Engineer: The target is DNA-directed RNA polymerase subunit Rpo5 from Methanomicrobia: MSKFSLLDHELIPHHEIMDEDDLKTVLTHYNVEREQLPKLKVTDPIALEIGAEPGDVVKVIRKSQTAGEALYYRYVIG

The starting design is an 84-residue minibinder: GYSEREKRLLREYGVSEIMAVAQMARNPVMRSLYRREKRALRRLLRFLARNASREMLRRIFERAVREVPLSSELRRFVRSVLFQ

Predicted complex (target, then binder):
């Protein structure tokens, strides 16, 4: 049985839950609190697929045409 | 082709991504990502426009406008891509 995964779709960038130590480094670097990041509802299909929970931060990685990676972060809310 | 389940999940993600892009424009730390992520959003919205009924597209747009404040510029952008 094949199951569709959003993470495999060409239009969906890679999503992964951040380790807390890595998150603290990122937040300190940008001088922001996690609650200031763009939000991701826990009911979002992507959050459900990766097992994210409220309070988690999800790292989003989009590959660019210029060979670099574009990163942004979303704060998971209930 | 795409299954109905795939289409439904992509529609839900579409609303979520509109919200994220709107929030990037308002967040000084993330504002530099706005143009790039809006461009990526266009690709997703064009997919939805080709793969969902006009009624469903209207529901997506209305939900996005209800759930997060969109700037006039972003609102027009989303509307134009969905209903071109």
């Amino acid at each position: 049985m094949s199951k569709f995964s959003l993470l495999d779709h060409e239009l969906i960038p890679h999503h992964e839950i951040m380790d807390e130590d890595d998150l603290k480094t990122v937040l300190t670097h940008y001088n922001v609190e996690r609650e200031q990041l763009p939000k991701l509802k826990v009911t979002d299909p992507i959050a459900l697929e990766i097992g994210a929970e409220p309070g988690d931060v999800v790292k989003v990685i989009r590959k660019s045409q210029t060979a670099g990676e574009a990163l942004y972060y979303r704060y998971v809310i209930g | 082709g795409y299954s109905e389940r795939e289409k439904r999940l992509l529609r839900e993600y579409g609303v979520s991504e509109i919200m994220a892009v709107a929030q990037m424009a308002r967040n000084p730390v993330m504002r530099s990502l706005y143009r790039r992520e809006k461009r990526a959003l266009r690709r997703l919205l064009r997919f939805l426009a080709r793969n969902a009924s006009r009624e469903m597209l209207r529901r997506i747009f209305e939900r996005a406008v209800r759930e997060v404040p969109l700037s006039s510029e972003l609102r027009r952008f989303v509307r134009s891509v969905l209903f071109q």

How does it sit?

Analyst: Its first helix runs from target Phe4 past Asp44 and Arg74 to Lys39, while its second covers target Tyr72, Arg62 and Leu11. All structures and outcomes here are computed, with nothing measured in a lab.

Engineer: Would p.Leu10Tyr + p.Arg36Gln + p.Leu44Phe make the binder better?

Analyst: Probably, yes; predicted binding improves, and these changes carry forward. Tyr10 keeps leucine's contacts with target Leu6, His9 and Ile12 and adds Phe4. Phe44 reaches beyond target Leu11 to His9 and Ile12, while Gln36 loosens contact with target Ala70. The larger rings may fill this mostly nonpolar patch better.

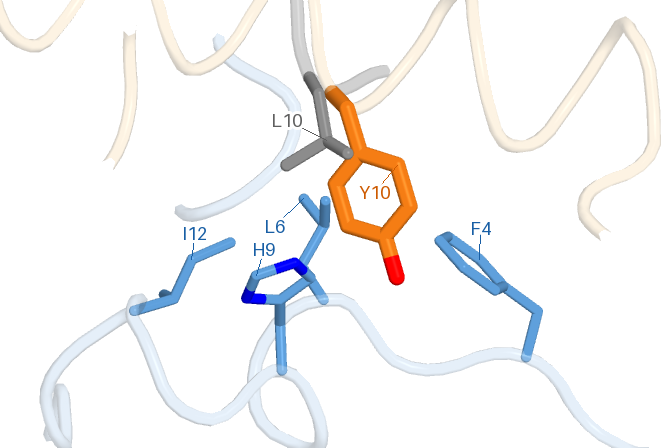
Binder p.Leu10Tyr, old side chain gray and new orange, with target Phe4, Leu6, His9 and Ile12 in blue. Only one of the repeated predictions is pictured each time, with dashes for its possible hydrogen bonds; the text follows the consensus of the predictions, so the two can differ.

Engineer: Does p.Tyr10Phe + p.Glu12Arg + p.Leu33Asn + p.Glu67Leu bind better or worse than the best design so far?

Analyst: Better, by prediction, so all four stay. Arg12 adds a hydrogen bond to target Thr43's backbone, and Asn33 trades packing against target Tyr72 for one to Leu71's backbone. These bonds may explain the gain, since contacts at binder positions 10 and 67 are unchanged.

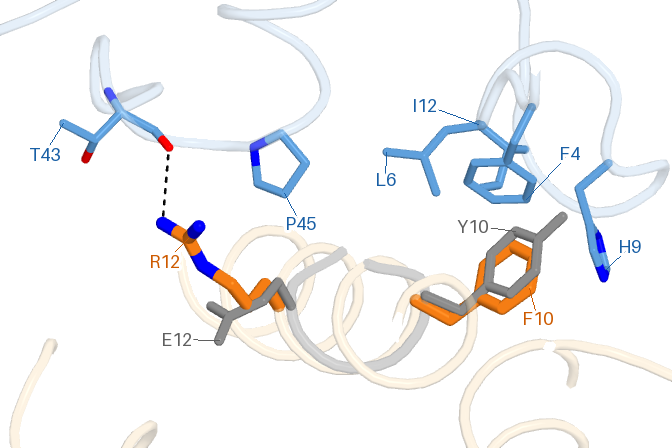
Binder p.Tyr10Phe + p.Glu12Arg with target Phe4, His9, Thr43 and Pro45.

Engineer: Is binding increased, decreased or unchanged by p.Tyr2His + p.Arg5Gly + p.Asn33Leu + p.Gln36Gly?

Analyst: Sharply decreased, in the prediction. Leu33 regains target Tyr72 but gives up the bond to Leu71. The other three positions have little contact to lose, though two flexible glycines could destabilize the binder's helices.

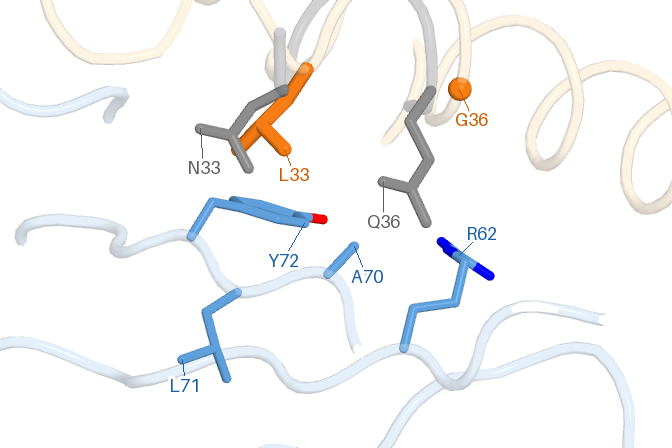
Binder p.Asn33Leu + p.Gln36Gly with target Arg62, Ala70, Leu71 and Tyr72.

Engineer: Would p.Phe10Tyr + p.Asn27Ser help?

Analyst: Probably, yes; it is predicted to bind better and becomes the best design so far. Tyr10 meets the same four target residues as phenylalanine, and Ser27, like asparagine, only grazes target Gln36. These contacts do not explain the gain.

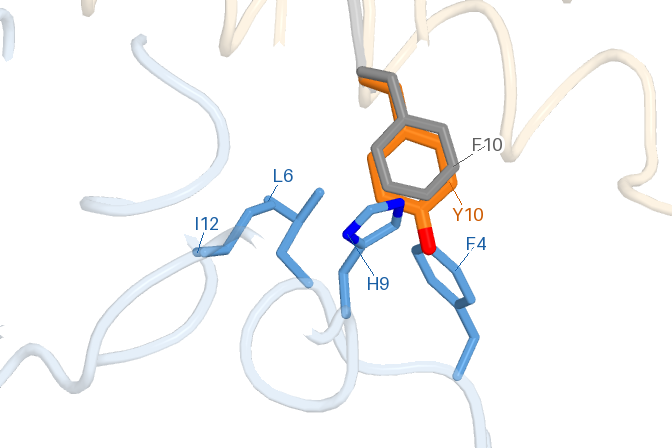
Binder p.Phe10Tyr with target Phe4, Leu6, His9 and Ile12.

Engineer: If I order p.Glu6His + p.Ala20Thr + p.Leu67Pro, should I expect better or worse binding?

Analyst: Worse; predicted binding drops. His6 still meets target Phe4. Thr20 hydrogen-bonds to target Arg74, where alanine simply packs, but binder Ser16 loses its backbone bond to that arginine. Pro67 may also disrupt the binder's third helix.

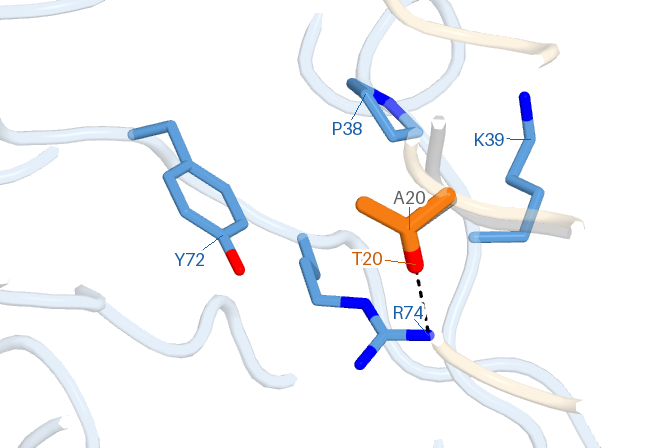
Binder p.Ala20Thr with target Tyr72 and Arg74.

Engineer: How would you classify p.Arg12Glu + p.Met24Ile + p.Ser27Arg + p.Gln36Glu?

Analyst: Predicted binding is greatly decreased. No reliable pose emerges, so the new contacts are unknown. Glu12 cannot donate arginine's hydrogen bond to target Thr43, and branched Ile24 may fit target Tyr72 less well than methionine.

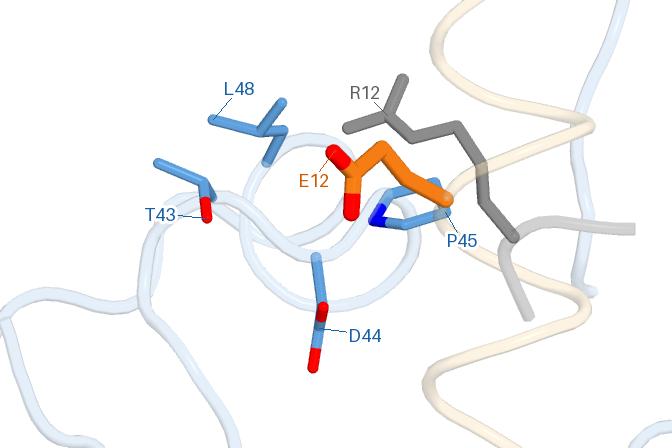
Binder p.Arg12Glu, overlaid on the earlier pose, with target Thr43, Asp44 and Pro45.

Engineer: Would p.Tyr10Val + p.Ser16Tyr + p.Ala20Asn + p.Phe47Tyr improve it?

Analyst: Probably not; the prediction looks worse. Val10 keeps only target His9. Tyr16 gains contacts around target Thr43 but loses serine's bonds to Asp44 and Arg74. Asn20 bonds to target Tyr72 and Arg74, while binder Glu17 loses its bonds to both. Tyr47 adds target Leu11, but the gains apparently fail to cover the losses.

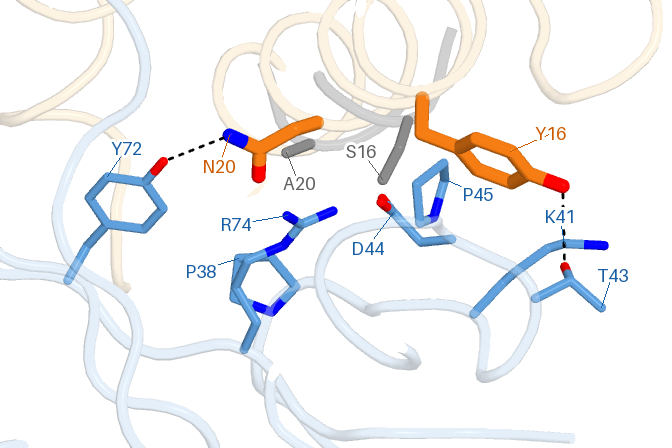
Binder p.Ser16Tyr + p.Ala20Asn with target Thr43, Asp44, Tyr72 and Arg74.

Engineer: Does p.Leu9Trp + p.Ala20Phe + p.Met24Val bind better or worse?

Analyst: Far worse, as modelled, with no dependable placement. Large rings may not fit where Leu9 meets target Phe4 and Ala20 meets target Arg74, and Val24 may fall short of target Tyr72.

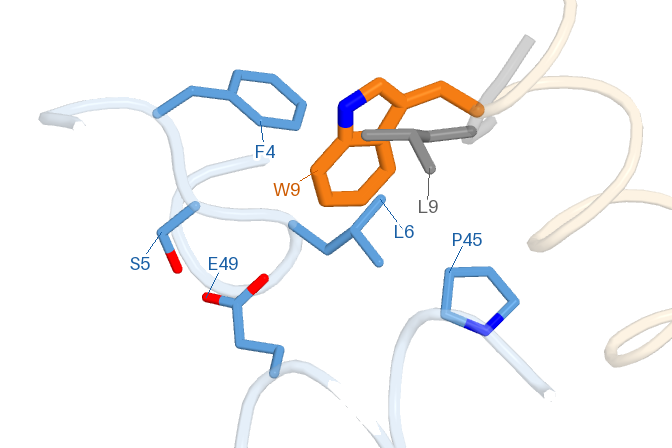
Binder p.Leu9Trp, overlaid on the earlier pose, with target Phe4, Leu6 and Pro45.

Engineer: Classify the effect of p.Arg5Val + p.Tyr10His + p.Arg12Trp + p.Gln23Val.

Analyst: Computed binding is steeply decreased, and the pose is uncertain. The binder gives up Arg12 and Gln23, whose side chains bond to the target backbone at Thr43 and Lys39. His10 also offers less nonpolar surface than tyrosine. Any of these could contribute.

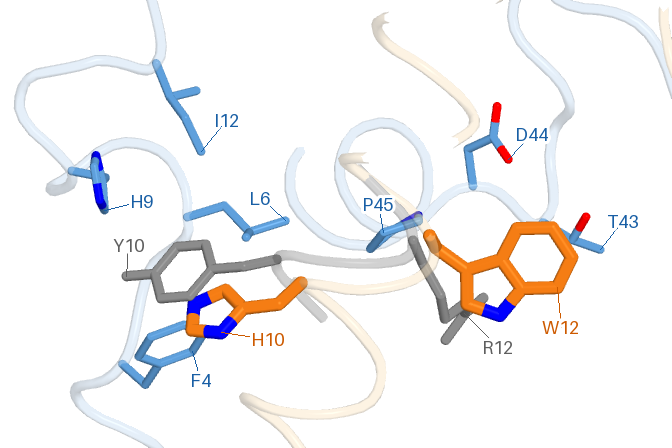
Binder p.Tyr10His + p.Arg12Trp, overlaid on the earlier pose, with target Phe4, His9 and Thr43.

Engineer: Would p.Glu6Ile + p.Tyr13Ser make a better binder?

Analyst: Probably not; it looks far worse in the prediction, without a trustworthy pose. Glu6 rests against target Phe4 and Tyr13 against target Ile12. Shrinking that ring to serine may leave a hollow, though this trial cannot separate the changes.

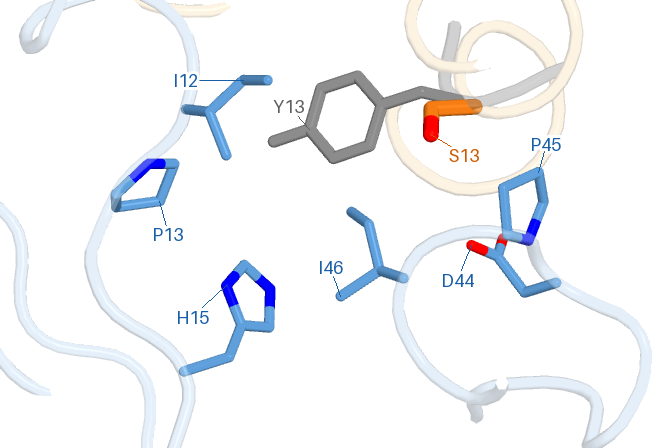
Binder p.Tyr13Ser with target Ile12, His15 and Ile46.

Engineer: Suppose I order p.Glu17Leu + p.Met19Glu + p.Ser27Arg + p.Pro28Gly. Better or worse?

Analyst: Much worse; predicted binding drops and the placement is unresolved. Leucine cannot reproduce Glu17's salt bridge to target Arg74 or its hydrogen bond to Tyr72. Replacing Met19 may also cost packing against target Lys39, despite glutamate's complementary charge.

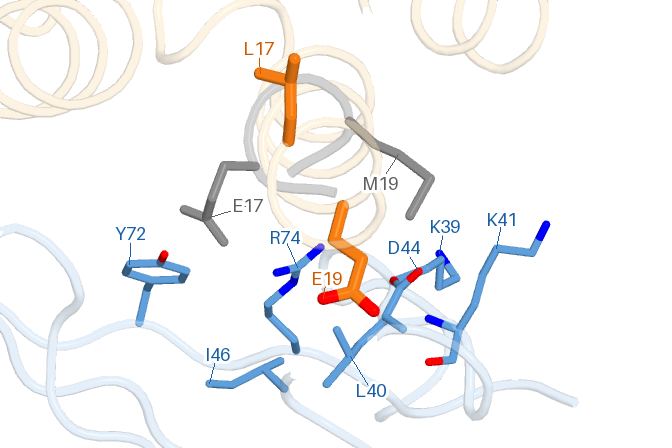
Binder p.Glu17Leu + p.Met19Glu, overlaid on the earlier pose, with target Lys39, Tyr72 and Arg74.

Engineer: Is binding increased, decreased or unchanged with p.Tyr10Thr + p.Ser16Lys + p.Glu37Leu?

Analyst: Heavily decreased, by prediction, with no clear pose. Lys16 would put positive charge beside target Arg74, Leu37 cannot keep glutamate's salt bridge to target Arg62, and Thr10 probably covers less than tyrosine.

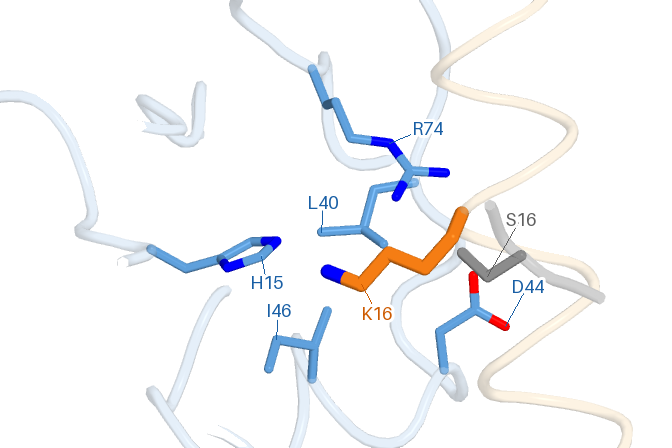
Binder p.Ser16Lys, overlaid on the earlier pose, with target Asp44 and Arg74.

Engineer: Would p.Glu37Gln + p.Ala40Tyr + p.Phe44Leu help?

Analyst: Probably not; modelled binding is far worse. Neutral Gln37 loses the salt bridge to target Arg62. Leu44 only brushes target Leu11, where phenylalanine covers His9, Leu11 and Ile12. Tyr40 adds packing and a bond to target Leu11's backbone, seemingly too little to compensate.

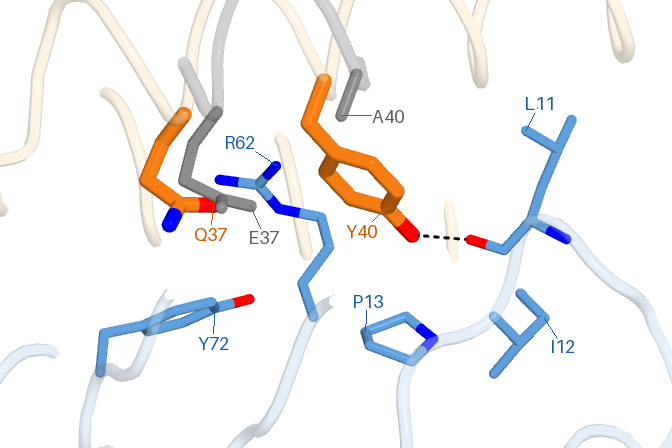
Binder p.Glu37Gln + p.Ala40Tyr with target Leu11, Pro13, Arg62 and Tyr72.

Engineer: Is p.Glu6Leu + p.Arg12Met + p.Gln23Ile + p.Phe44Leu better or worse than the best design so far?

Analyst: Far worse, as predicted, and it cannot be placed reliably. Nonpolar Met12 and Ile23 cannot supply the old side-chain bonds to target Thr43 and Lys39, and Leu44 probably covers less of the patch around target Leu11.

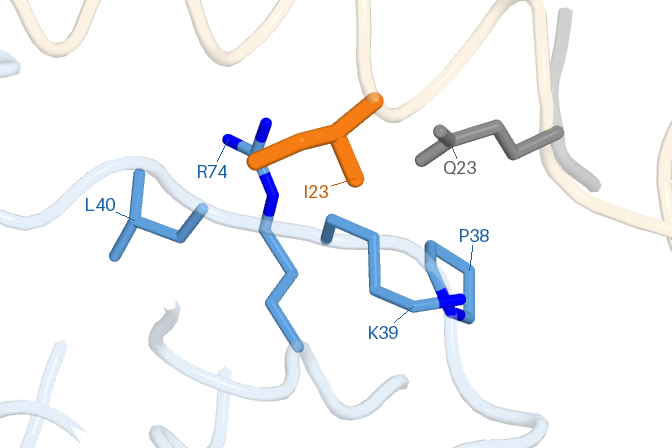
Binder p.Gln23Ile, overlaid on the earlier pose, with target Pro38 and Lys39.

Engineer: How do you classify p.Glu6Asp + p.Glu37Lys + p.Phe47Leu?

Analyst: Expected binding is greatly decreased, with the pose in doubt. Lys37 may repel target Arg62, which glutamate attracts. The smaller Asp6 and Leu47 could also weaken packing against target Phe4 and His9, respectively.

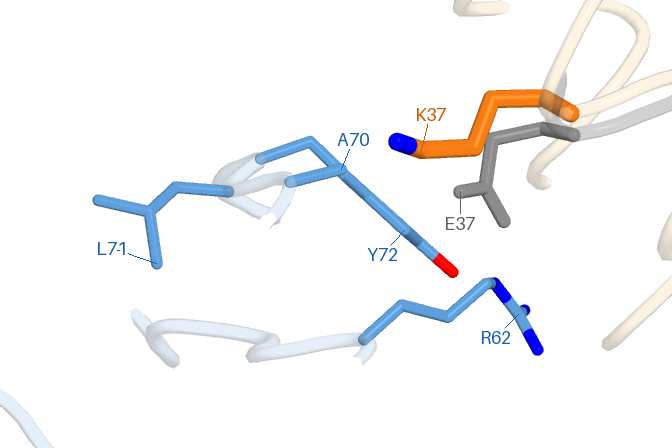
Binder p.Glu37Lys, overlaid on the earlier pose, with target Arg62 and Tyr72.

Engineer: Would p.Ser16Tyr + p.Glu17Asp + p.Phe44Asn improve the binder?

Analyst: Probably not; the prediction is far worse and gives no firm pose. Tyr16 may lose serine's bonds to target Asp44 and Arg74. Asp17 keeps its charge but may not reach that arginine, and Asn44 removes the ring against target Leu11.

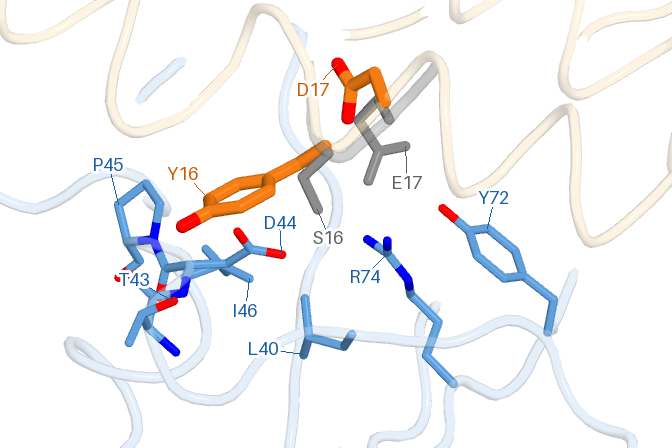
Binder p.Ser16Tyr + p.Glu17Asp, overlaid on the earlier pose, with target Asp44, Tyr72 and Arg74.

Engineer: Which design comes out best overall?

Analyst: The fourth trial's, which has a confident modelled interface and is predicted to bind far better than the start. It carries p.Leu10Tyr + p.Glu12Arg + p.Asn27Ser + p.Leu33Asn + p.Arg36Gln + p.Leu44Phe + p.Glu67Leu: GYSEREKRLYRRYGVSEIMAVAQMARSPVMRSNYRQEKRALRRFLRFLARNASREMLRRIFERAVRLVPLSSELRRFVRSVLFQ

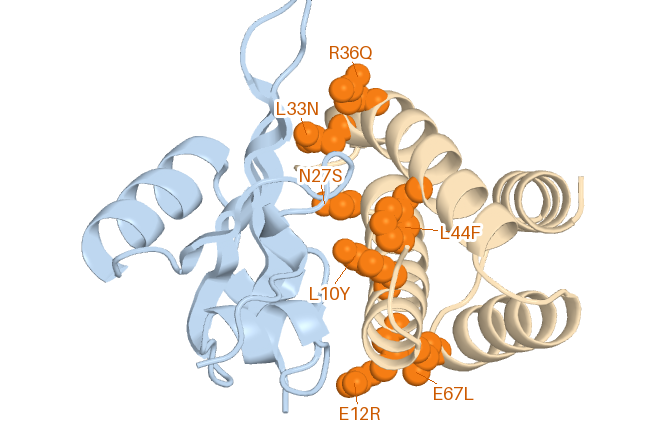
The final complex, target pale blue and binder pale orange, with side chains differing from the start as orange spheres.

Engineer: What does this target want from a binder?

Analyst: Every trial combines changes, so individual roles are inferred. The predictions favor aromatic rings at binder positions 10, 13 and 44, covering the target patch from Phe4 to Ile12. They favor glutamates at 17 and 37 facing target Arg74 and Arg62, and a small hydrogen-bonding serine at 16 by target Asp44 and Arg74. Binder Arg12, Gln23 and Asn33 provide polar side chains for the target's backbone, while small Ala20 and flexible Met24 supply packing.

They disfavor shrinking those rings, removing or reversing the glutamates' charges, enlarging positions 16 and 20, making the backbone-bonding side chains nonpolar, and putting glycine or proline into the helices.